# Side-chain swaps in a minibinder against YerC/YecD

An arginine projects from a helix of the TrpR-like protein YerC/YecD, offering a binder both a positive charge and a long aliphatic stem. Around it lie a second arginine, two tyrosines and several small side chains. A 94-residue minibinder is modelled against this site.

Target sequence: MNDKLKDNQTDLLFAAILSLESIEECYAFFEDISTIAEMKSLAQRFQVALMLRRGHTYADICQVTGVSTATISRVNRCLEYGADGYRMVLDRLEQSGQLPETDDRLDNSHENRRNNH

Starting binder sequence: MSVEEFREASRRFNRILVENGVLKEELVEKDANIYAKGFEVLPGAEAALEDLLELAVDRMEDAYAAGKITKEEAKEVRKQLLEELERLKKEYLQ

Structure prediction before any mutation:
Amino acid sequence: MNDKLKDNQTDLLFAAILSLESIEECYAFFEDISTIAEMKSLAQRFQVALMLRRGHTYADICQVTGVSTATISRVNRCLEYGADGYRMVLDRLEQSGQLPETDDRLDNSHENRRNNH
Amino acid sequence: MSVEEFREASRRFNRILVENGVLKEELVEKDANIYAKGFEVLPGAEAALEDLLELAVDRMEDAYAAGKITKEEAKEVRKQLLEELERLKKEYLQ
Repeated sequence: MNDKLKDNQTDLLFAAILSLESIEECYAFFEDISTIAEMKSLAQRFQVALMLRRGHTYADICQVTGVSTATISRVNRCLEYGADGYRMVLDRLEQSGQLPETDDRLDNSHENRRNNH
Repeated sequence: MSVEEFREASRRFNRILVENGVLKEELVEKDANIYAKGFEVLPGAEAALEDLLELAVDRMEDAYAAGKITKEEAKEVRKQLLEELERLKKEYLQ
């Protein structure tokens, strides 16, 4: 855990995030508190985490997302031995059926099944 | 540069991080193996070495933000990483 990040101000921010009740409310809050670039960067890292979990190669991830190999490696370190944040959230979304079906255009078919390369 | 030379270069950066309290010894090899998965995407030895430097600096900056090292220690680690990059460039670049 990153001890310098833990403080009352950060806890208040997370309490605000936990109070959000819909994707629409998330868009409203994050559009106010962050920049478009910041939101895009967070979303890209999350997409990288999902693709790594599904077994995509760095080449696949670079082509789909445009992020650098360094970015992919930073995300991969977190998946392998980080704070378990990616794993915890991805597990929950998968269990509740909220993850998108197997990534779009590479191997998708009408009767999609999870397909990792 | 071969992927094994890339792993060894990563280990050299990672050992600097260990020596300065930034990285646990058990992660030296694990990080190198993770980074090697991107080797074939990198367009040559210079890009590969700069990728490894970026990842090592990232580890150091996280340690500083976490309070594990002081500002002075972070400056020293950055200096050591940059010096190691120059040594690696001499070894693998003409």

All structures and outcomes here come from computation, so they are plausible predictions that no experiment has checked.

The binder's second helix runs past the target's Tyr81, Arg77, Ser73 and Tyr58, while its third helix faces Thr69, Ala70, Arg74 and Arg77. Every swap is made in the binder. Each variant is built on and compared with the current lead, the best design so far.

## Glutamate 40 to aspartate

The binder's Glu40, in the second helix, makes no lasting contact with the target. With aspartate in its place, predicted binding is stronger than for the starting design. Asp40 keeps the charge on a shorter side chain and likewise has no steady partner, so the contacts do not explain the gain. This variant becomes the current lead.

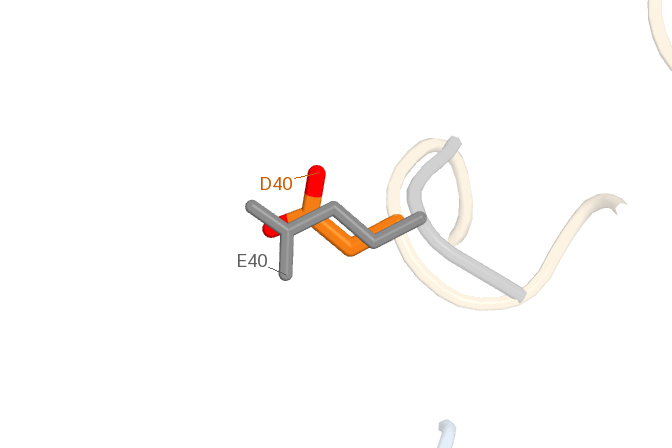
Glutamate 40 to aspartate, with the old side chain gray and the new one orange; target residues, blue in other close-ups, are too distant to appear. Each close-up shows one of several predicted models, with close polar atoms joined by dashes; only those that persist from model to model count as bonds in the text.

## Glycine 38 to alanine

Gly38, in the same helix, only grazes the target's Tyr58 and Thr69. Introducing alanine leaves the predicted affinity essentially unchanged. The added methyl group rests against both residues, but the binder's Ile34 loses touch with the target's Ser73, which may cancel the benefit. Glycine stays.

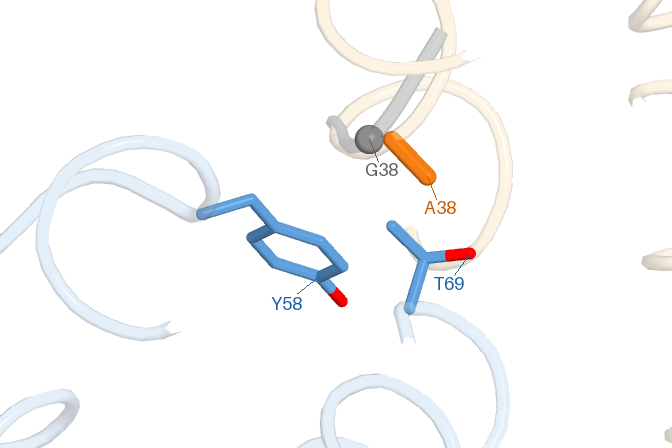
Glycine 38 to alanine, beside target Tyr58 and Thr69.

## Lysine 30 to arginine

The binder's Lys30 lies against the target's Tyr81. Consider arginine here, which the model expects to leave binding much as it is. Arg30 keeps the ring contact and adds a salt bridge to the target's Glu80. Exposed ion pairs often earn little because water already solvates both charges well. The swap is not kept.

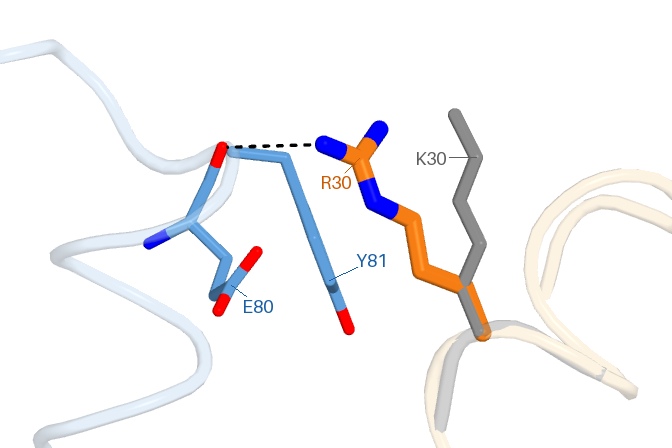
Lysine 30 to arginine, with target Glu80 and Tyr81.

## Valine 41 to aspartate

The binder's Val41 nestles against the target's Tyr58, Ala59 and Thr69. The sequence containing aspartate is predicted to bind more loosely. Asp41 hydrogen-bonds to the backbone of Tyr58 and Ala59 but leaves Thr69, and the binder's Ile34 and Lys37 both lose contacts with Tyr58. The new bonds probably cannot repay the cost of stripping water from a carboxylate. Valine stays.

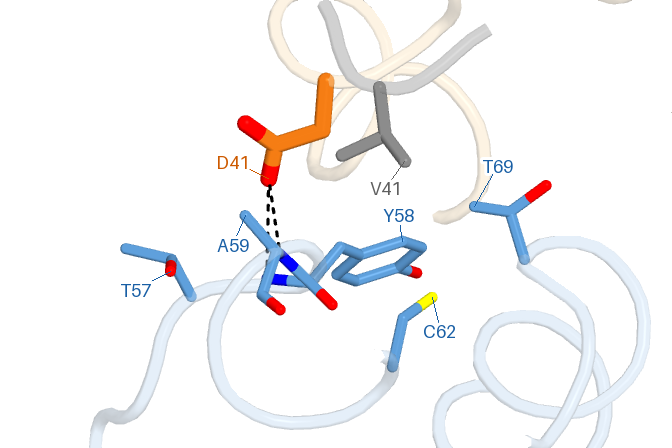
Valine 41 to aspartate, among target Tyr58, Ala59, Cys62 and Thr69.

## Lysine 30 to leucine and alanine 66 to arginine

The binder's Lys30 leans on target Tyr81, while Ala66, in the third helix, just brushes target Lys4. Set against the current lead, the variant with both swaps is predicted to bind about equally. Leu30 still meets the ring, suggesting that a hydrocarbon surface suffices there, and Arg66 remains at the fringe. Neither swap is kept.

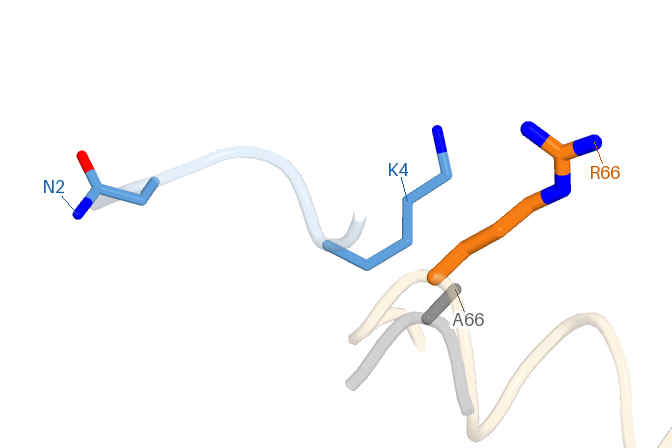
Alanine 66 to arginine, near target Asn2 and Lys4.

## Leucine 27 to phenylalanine and alanine 66 to valine

The binder's Leu27 also touches target Tyr81, and Ala66 scarcely reaches target Lys4. With phenylalanine and valine in place, computed binding is about the same as for the current lead. Phe27 takes over the ring contact, Val66 stays peripheral, and the binder's Asp31 loses its hydrogen bond to Tyr81. Extra bulk seems to buy nothing, and the lead stands.

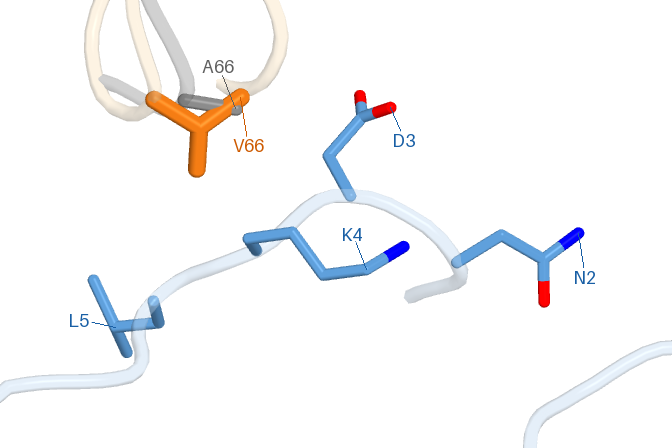
Alanine 66 to valine, near target Asn2, Asp3, Lys4 and Leu5.

## Lysine 30 to methionine and isoleucine 34 to asparagine

The binder's Lys30 flanks target Tyr81. Its Ile34 is more central, fitting among the target's Ser73, Asn76, Arg77, Glu80 and Tyr81 and making a backbone hydrogen bond with Tyr58. Introducing the two swaps decreases the predicted affinity.

Met30 keeps the Tyr81 contact and adds a backbone hydrogen bond. Asn34 hydrogen-bonds to Asn76 and the Ser73 backbone but gives up Tyr58, Arg77 and Glu80. Since position 30 has tolerated other residues, losing isoleucine is the likelier cause, although this pair cannot prove it. Both swaps are dropped.

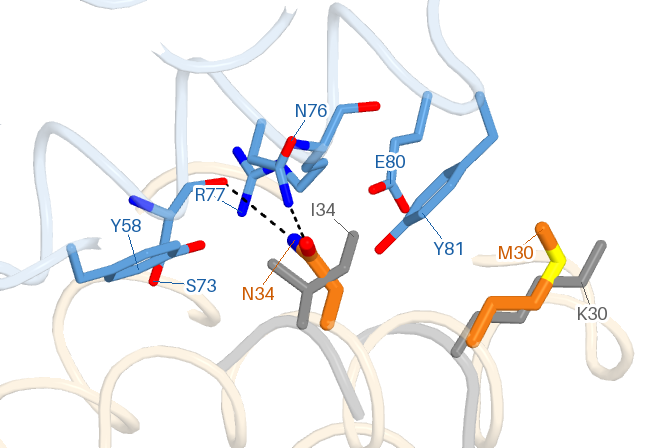
Isoleucine 34 to asparagine and lysine 30 to methionine, with target Tyr58, Ser73, Asn76, Arg77, Glu80 and Tyr81.

## Aspartate 31 to methionine and isoleucine 34 to glutamine

The binder's Asp31 hydrogen-bonds to target Tyr81, one helical turn from Ile34 and its niche beside target Arg77. Consider methionine and glutamine together, which are predicted to worsen binding greatly. The model cannot place this variant on the target with confidence, so there are no reliable contacts to interpret and neither swap can be singled out. The lead is retained.

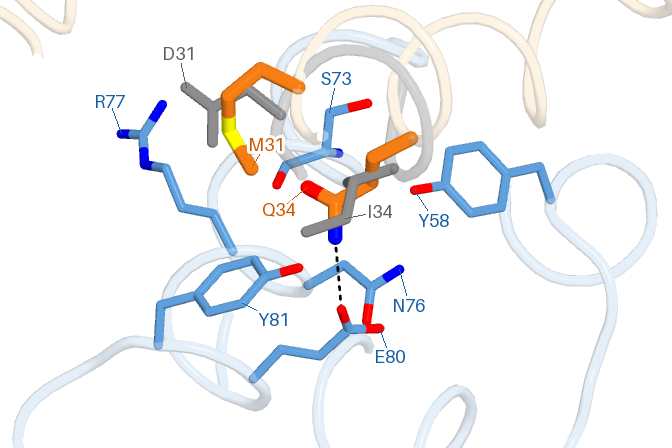
Isoleucine 34 to glutamine and aspartate 31 to methionine, with target Tyr58, Ser73, Asn76, Arg77, Glu80 and Tyr81.

## Leucine 55 to isoleucine

Leu55, in the binder's third helix, covers the target's Ala70 and Ser73. The sequence containing isoleucine is expected to bind about as tightly. Ile55 reaches only Ala70, and some neighboring contacts shift, but a nonpolar side chain of the same size apparently serves. Leucine stays.

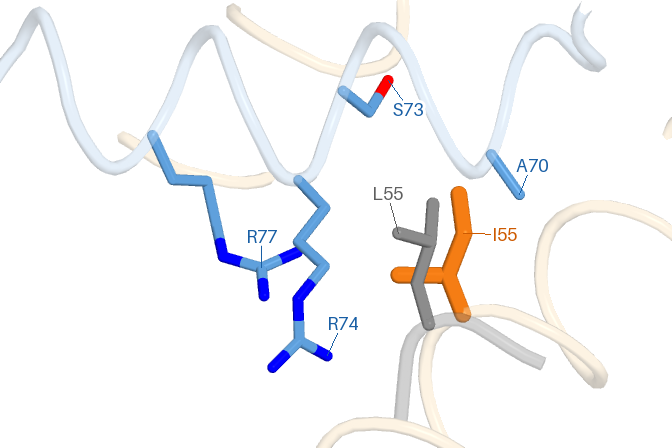
Leucine 55 to isoleucine, facing target Ala70, Ser73, Arg74 and Arg77.

## Lysine 37 to glutamate and aspartate 58 to glutamate

The binder's Lys37 rests on target Tyr58 and pairs with Glu80, while the binder's Asp58 touches target Arg74 and pairs with Arg77. This variant and the current lead are predicted to bind much alike. Glu37 forfeits the salt bridge but still lies on the tyrosine, and Glu58 reproduces the aspartate's contacts. The bridge to Glu80 thus looks dispensable. Neither swap is adopted.

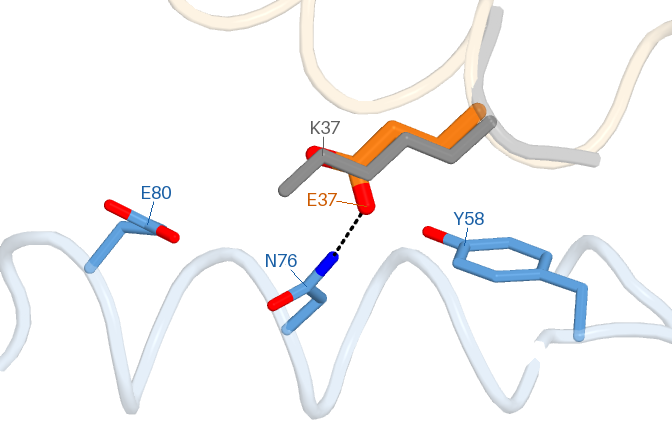
Lysine 37 to glutamate, beside target Tyr58, Asn76 and Glu80.

## Aspartate 31 to tyrosine

The binder's Asp31 hydrogen-bonds to the target's Tyr81. With tyrosine in place, modelled binding is weaker than for the current lead. Tyr31 lies against Arg77 and Tyr81 without that bond. An earlier variant loses the same bond at no evident cost, so the trouble may instead be a bulky ring replacing a small polar group beside the arginine. Aspartate stays.

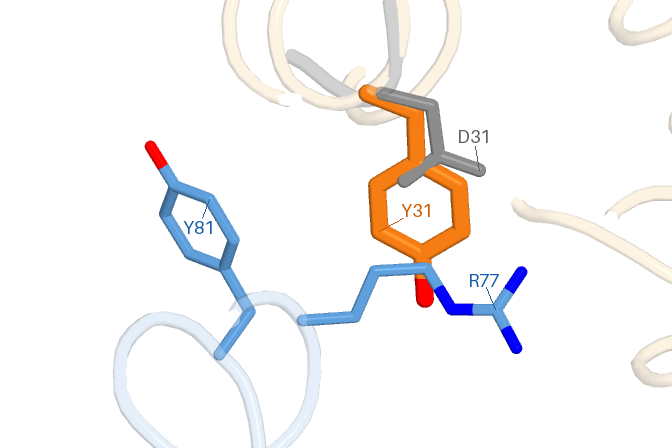
Aspartate 31 to tyrosine, next to target Arg77 and Tyr81.

## Asparagine 14 to serine and arginine 59 to aspartate

Asn14, in the binder's first helix, has no steady target contact. Arg59, in the third, presses against the target's Arg77, bringing two positive charges together. Introducing serine and aspartate increases the predicted affinity.

Ser14 has no steady partner either, but Asp59 forms a salt bridge with Arg77. The binder's Asp31 now pairs with that arginine too, while Asp58 releases it. Relief of charge repulsion is the natural inference, though the two swaps are not tested separately. This variant becomes the current lead, carrying both along with Asp40.

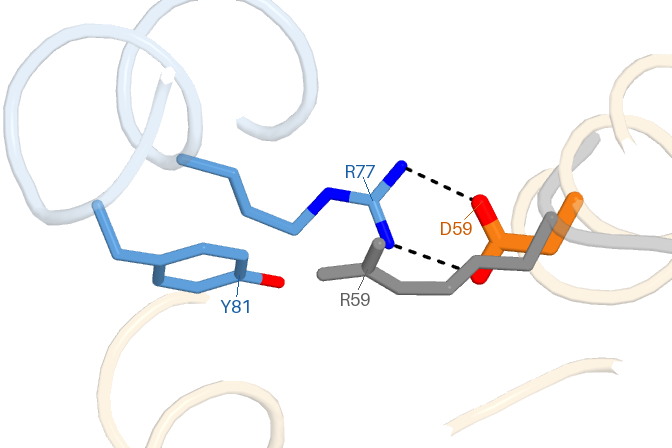
Arginine 59 to aspartate, with target Arg77 and Tyr81.

## Isoleucine 34 to glutamine

The binder's Ile34 still fills the niche bounded by target Ser73, Asn76, Arg77, Glu80 and Tyr81. Consider glutamine on its own, which is predicted to worsen binding sharply. Gln34 hydrogen-bonds to the target's Tyr58, Asn76 and Ser73 backbone, yet abandons Arg77, Glu80 and Tyr81. The binder's Tyr35 also loses its hold on Arg77.

Polar as its rim is, the niche seems to need a nonpolar filling, which fits the asparagine result too. This swap could by itself account for the earlier loss alongside methionine 31. Isoleucine stays.

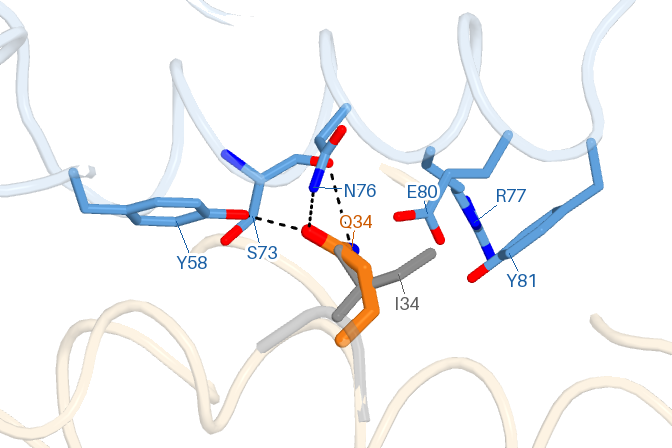
Isoleucine 34 to glutamine, among target Tyr58, Ser73, Asn76, Arg77, Glu80 and Tyr81.

## Aspartate 59 to glutamine

The binder's Asp59 forms a salt bridge with target Arg77. The sequence containing glutamine is predicted to bind with roughly unchanged tightness. Gln59 touches and hydrogen-bonds to the arginine, while the binder's Asp31 loses its own bridge to it. Avoiding a positive charge here may therefore matter more than supplying a negative one. The lead keeps aspartate.

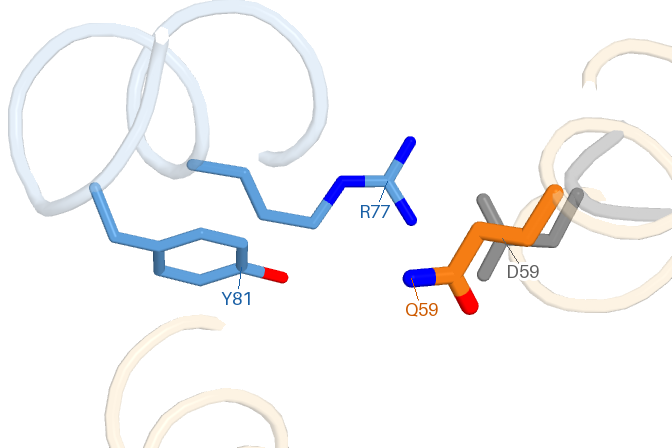
Aspartate 59 to glutamine, with target Arg77 and Tyr81.

## Tyrosine 35 to asparagine and leucine 55 to glutamate

The binder's Tyr35 lies on target Ser73 and Arg77, hydrogen-bonding to the latter, while Leu55 covers target Ala70, Ser73 and Arg74. Compared with the current lead, the doubly swapped variant is predicted to bind far more weakly. Asn35 only hydrogen-bonds to Ser73, and Glu55 hardly reaches the target despite the nearby arginines. Together the swaps remove much of the nonpolar cover over this helix, a likely cause of the loss. Both are dropped.

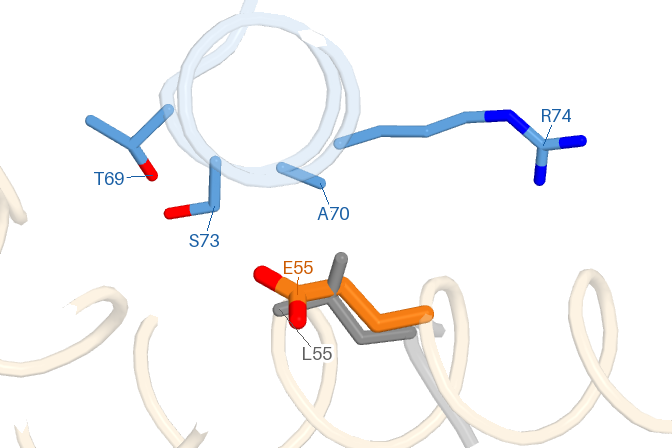
Leucine 55 to glutamate, facing target Thr69, Ala70, Ser73 and Arg74.

## Tyrosine 35 to alanine

This swap removes the binder's ring from target Ser73 and Arg77 while leaving Leu55 intact. With alanine in place, predicted binding is about the same as for the current lead. Ala35 only skims Ser73, but the binder's Asp31 settles against Arg77 and its Val41 reaches target Cys62, perhaps compensating. The ring appears dispensable, which shifts suspicion for the preceding loss toward Glu55. Tyrosine is retained.

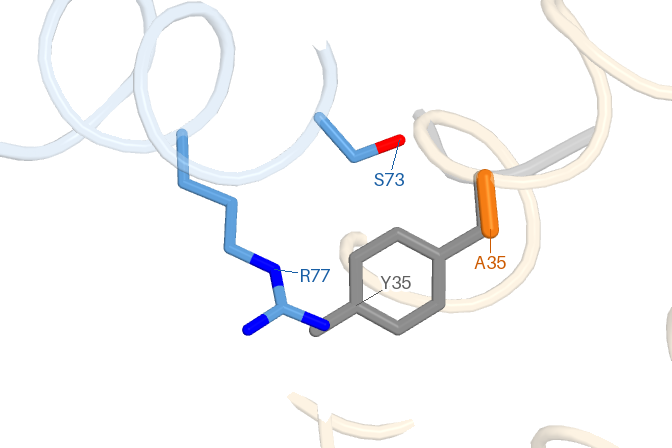
Tyrosine 35 to alanine, beside target Ser73 and Arg77.

## Aspartate 51 to alanine

Asp51, in the binder's third helix, hydrogen-bonds to target Thr69 and the backbone of Ala70, which it also rests against. Introducing alanine leaves the computed affinity about where it is. Ala51 has only glancing contact with either, while the binder's Leu42 moves onto Thr69. The lost bonds may be worth little more than bonds to water. Aspartate stays.

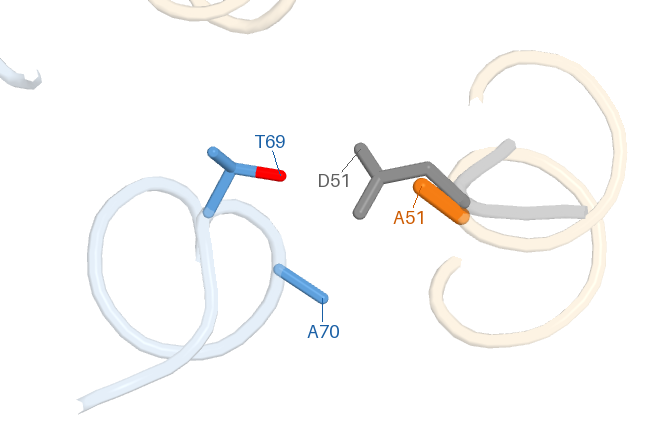
Aspartate 51 to alanine, near target Thr69 and Ala70.

## Aspartate 31 to asparagine

The binder's Asp31 pairs with target Arg77 and hydrogen-bonds to Tyr81. Consider asparagine, which is expected to make little difference to binding. Asn31 keeps the hydrogen bond and loses the salt bridge. Read alongside the tyrosine variant, this suggests that a compact polar shape counts for more than charge. The lead is unchanged.

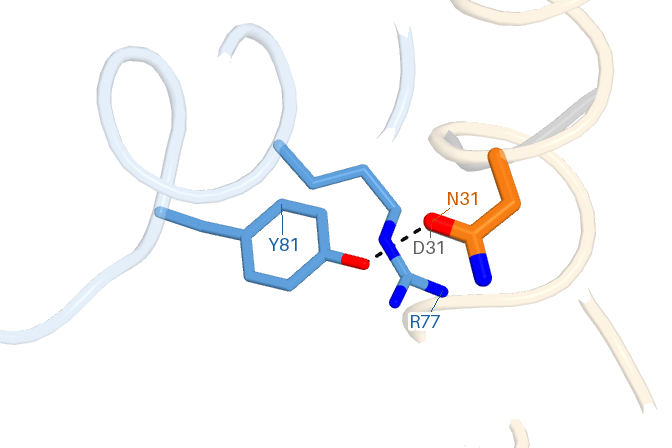
Aspartate 31 to asparagine, with target Arg77 and Tyr81.

## Tyrosine 35 to leucine and leucine 55 to glutamine

The binder's Tyr35 meets target Ser73 and Arg77, and Leu55 spans target Ala70, Ser73 and Arg74. The sequence containing both swaps is predicted to bind more loosely. Leu35 retains Ser73, while Gln55 stays on Ala70 and hydrogen-bonds to its backbone and to Arg77, but leaves Ser73 and Arg74. Since position 35 tolerates alanine, polarity at 55 is the more probable cause, although it is never tested alone. Neither swap is kept.

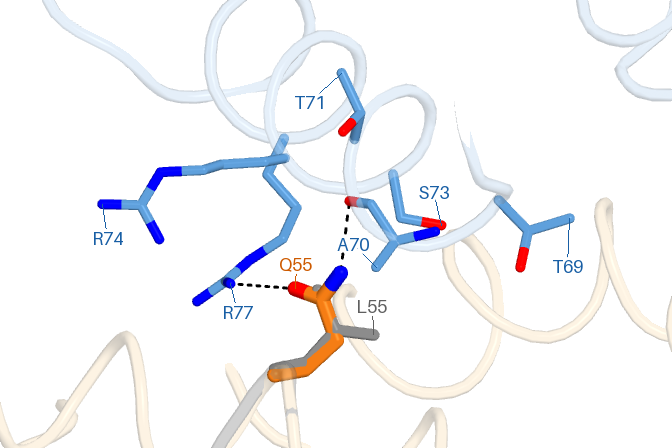
Leucine 55 to glutamine, facing target Thr69, Ala70, Ser73, Arg74 and Arg77.

## The resulting design and the target's preferences

The best design overall combines glutamate 40 to aspartate, asparagine 14 to serine and arginine 59 to aspartate. It is predicted to bind far better than the starting design, with a confidently modelled interface.

Final binder sequence: MSVEEFREASRRFSRILVENGVLKEELVEKDANIYAKGFDVLPGAEAALEDLLELAVDDMEDAYAAGKITKEEAKEVRKQLLEELERLKKEYLQ

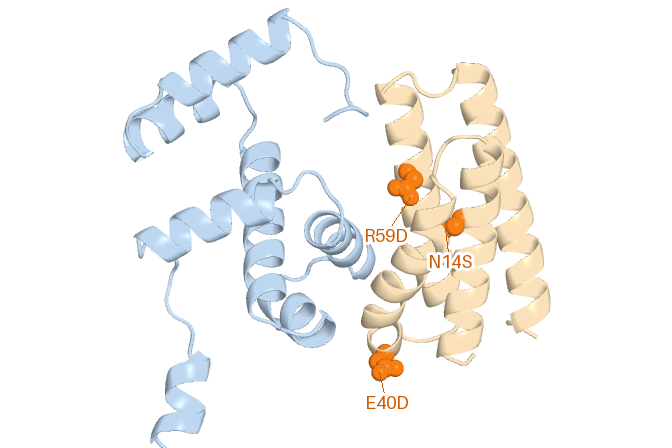
The whole final complex, with the target pale blue, the binder pale orange and the side chains that differ from the start as orange spheres.

The predictions favor nonpolar side chains at the binder's central positions. Isoleucine at 34, between target Ser73 and Tyr81, has the strongest support. Valine suits position 41, against target Tyr58, Ala59 and Thr69. Leucine or isoleucine suits 55, over target Ala70, although the evidence against polar residues there comes from paired swaps.

Around the target's Arg74 and Arg77, the model favors acidic or neutral polar partners: aspartate or asparagine at binder position 31, aspartate or glutamate at 58, and aspartate or glutamine at 59. It also prefers aspartate to glutamate at 40, for reasons the contacts do not reveal. Positions 27, 30, 35, 37, 38, 51 and 66 each tolerate some change without predicted gain.

On these predictions, a binder should avoid a positive charge facing the target's Arg77, a bulky ring at position 31, and above all the exchange of central nonpolar packing for new hydrogen bonds.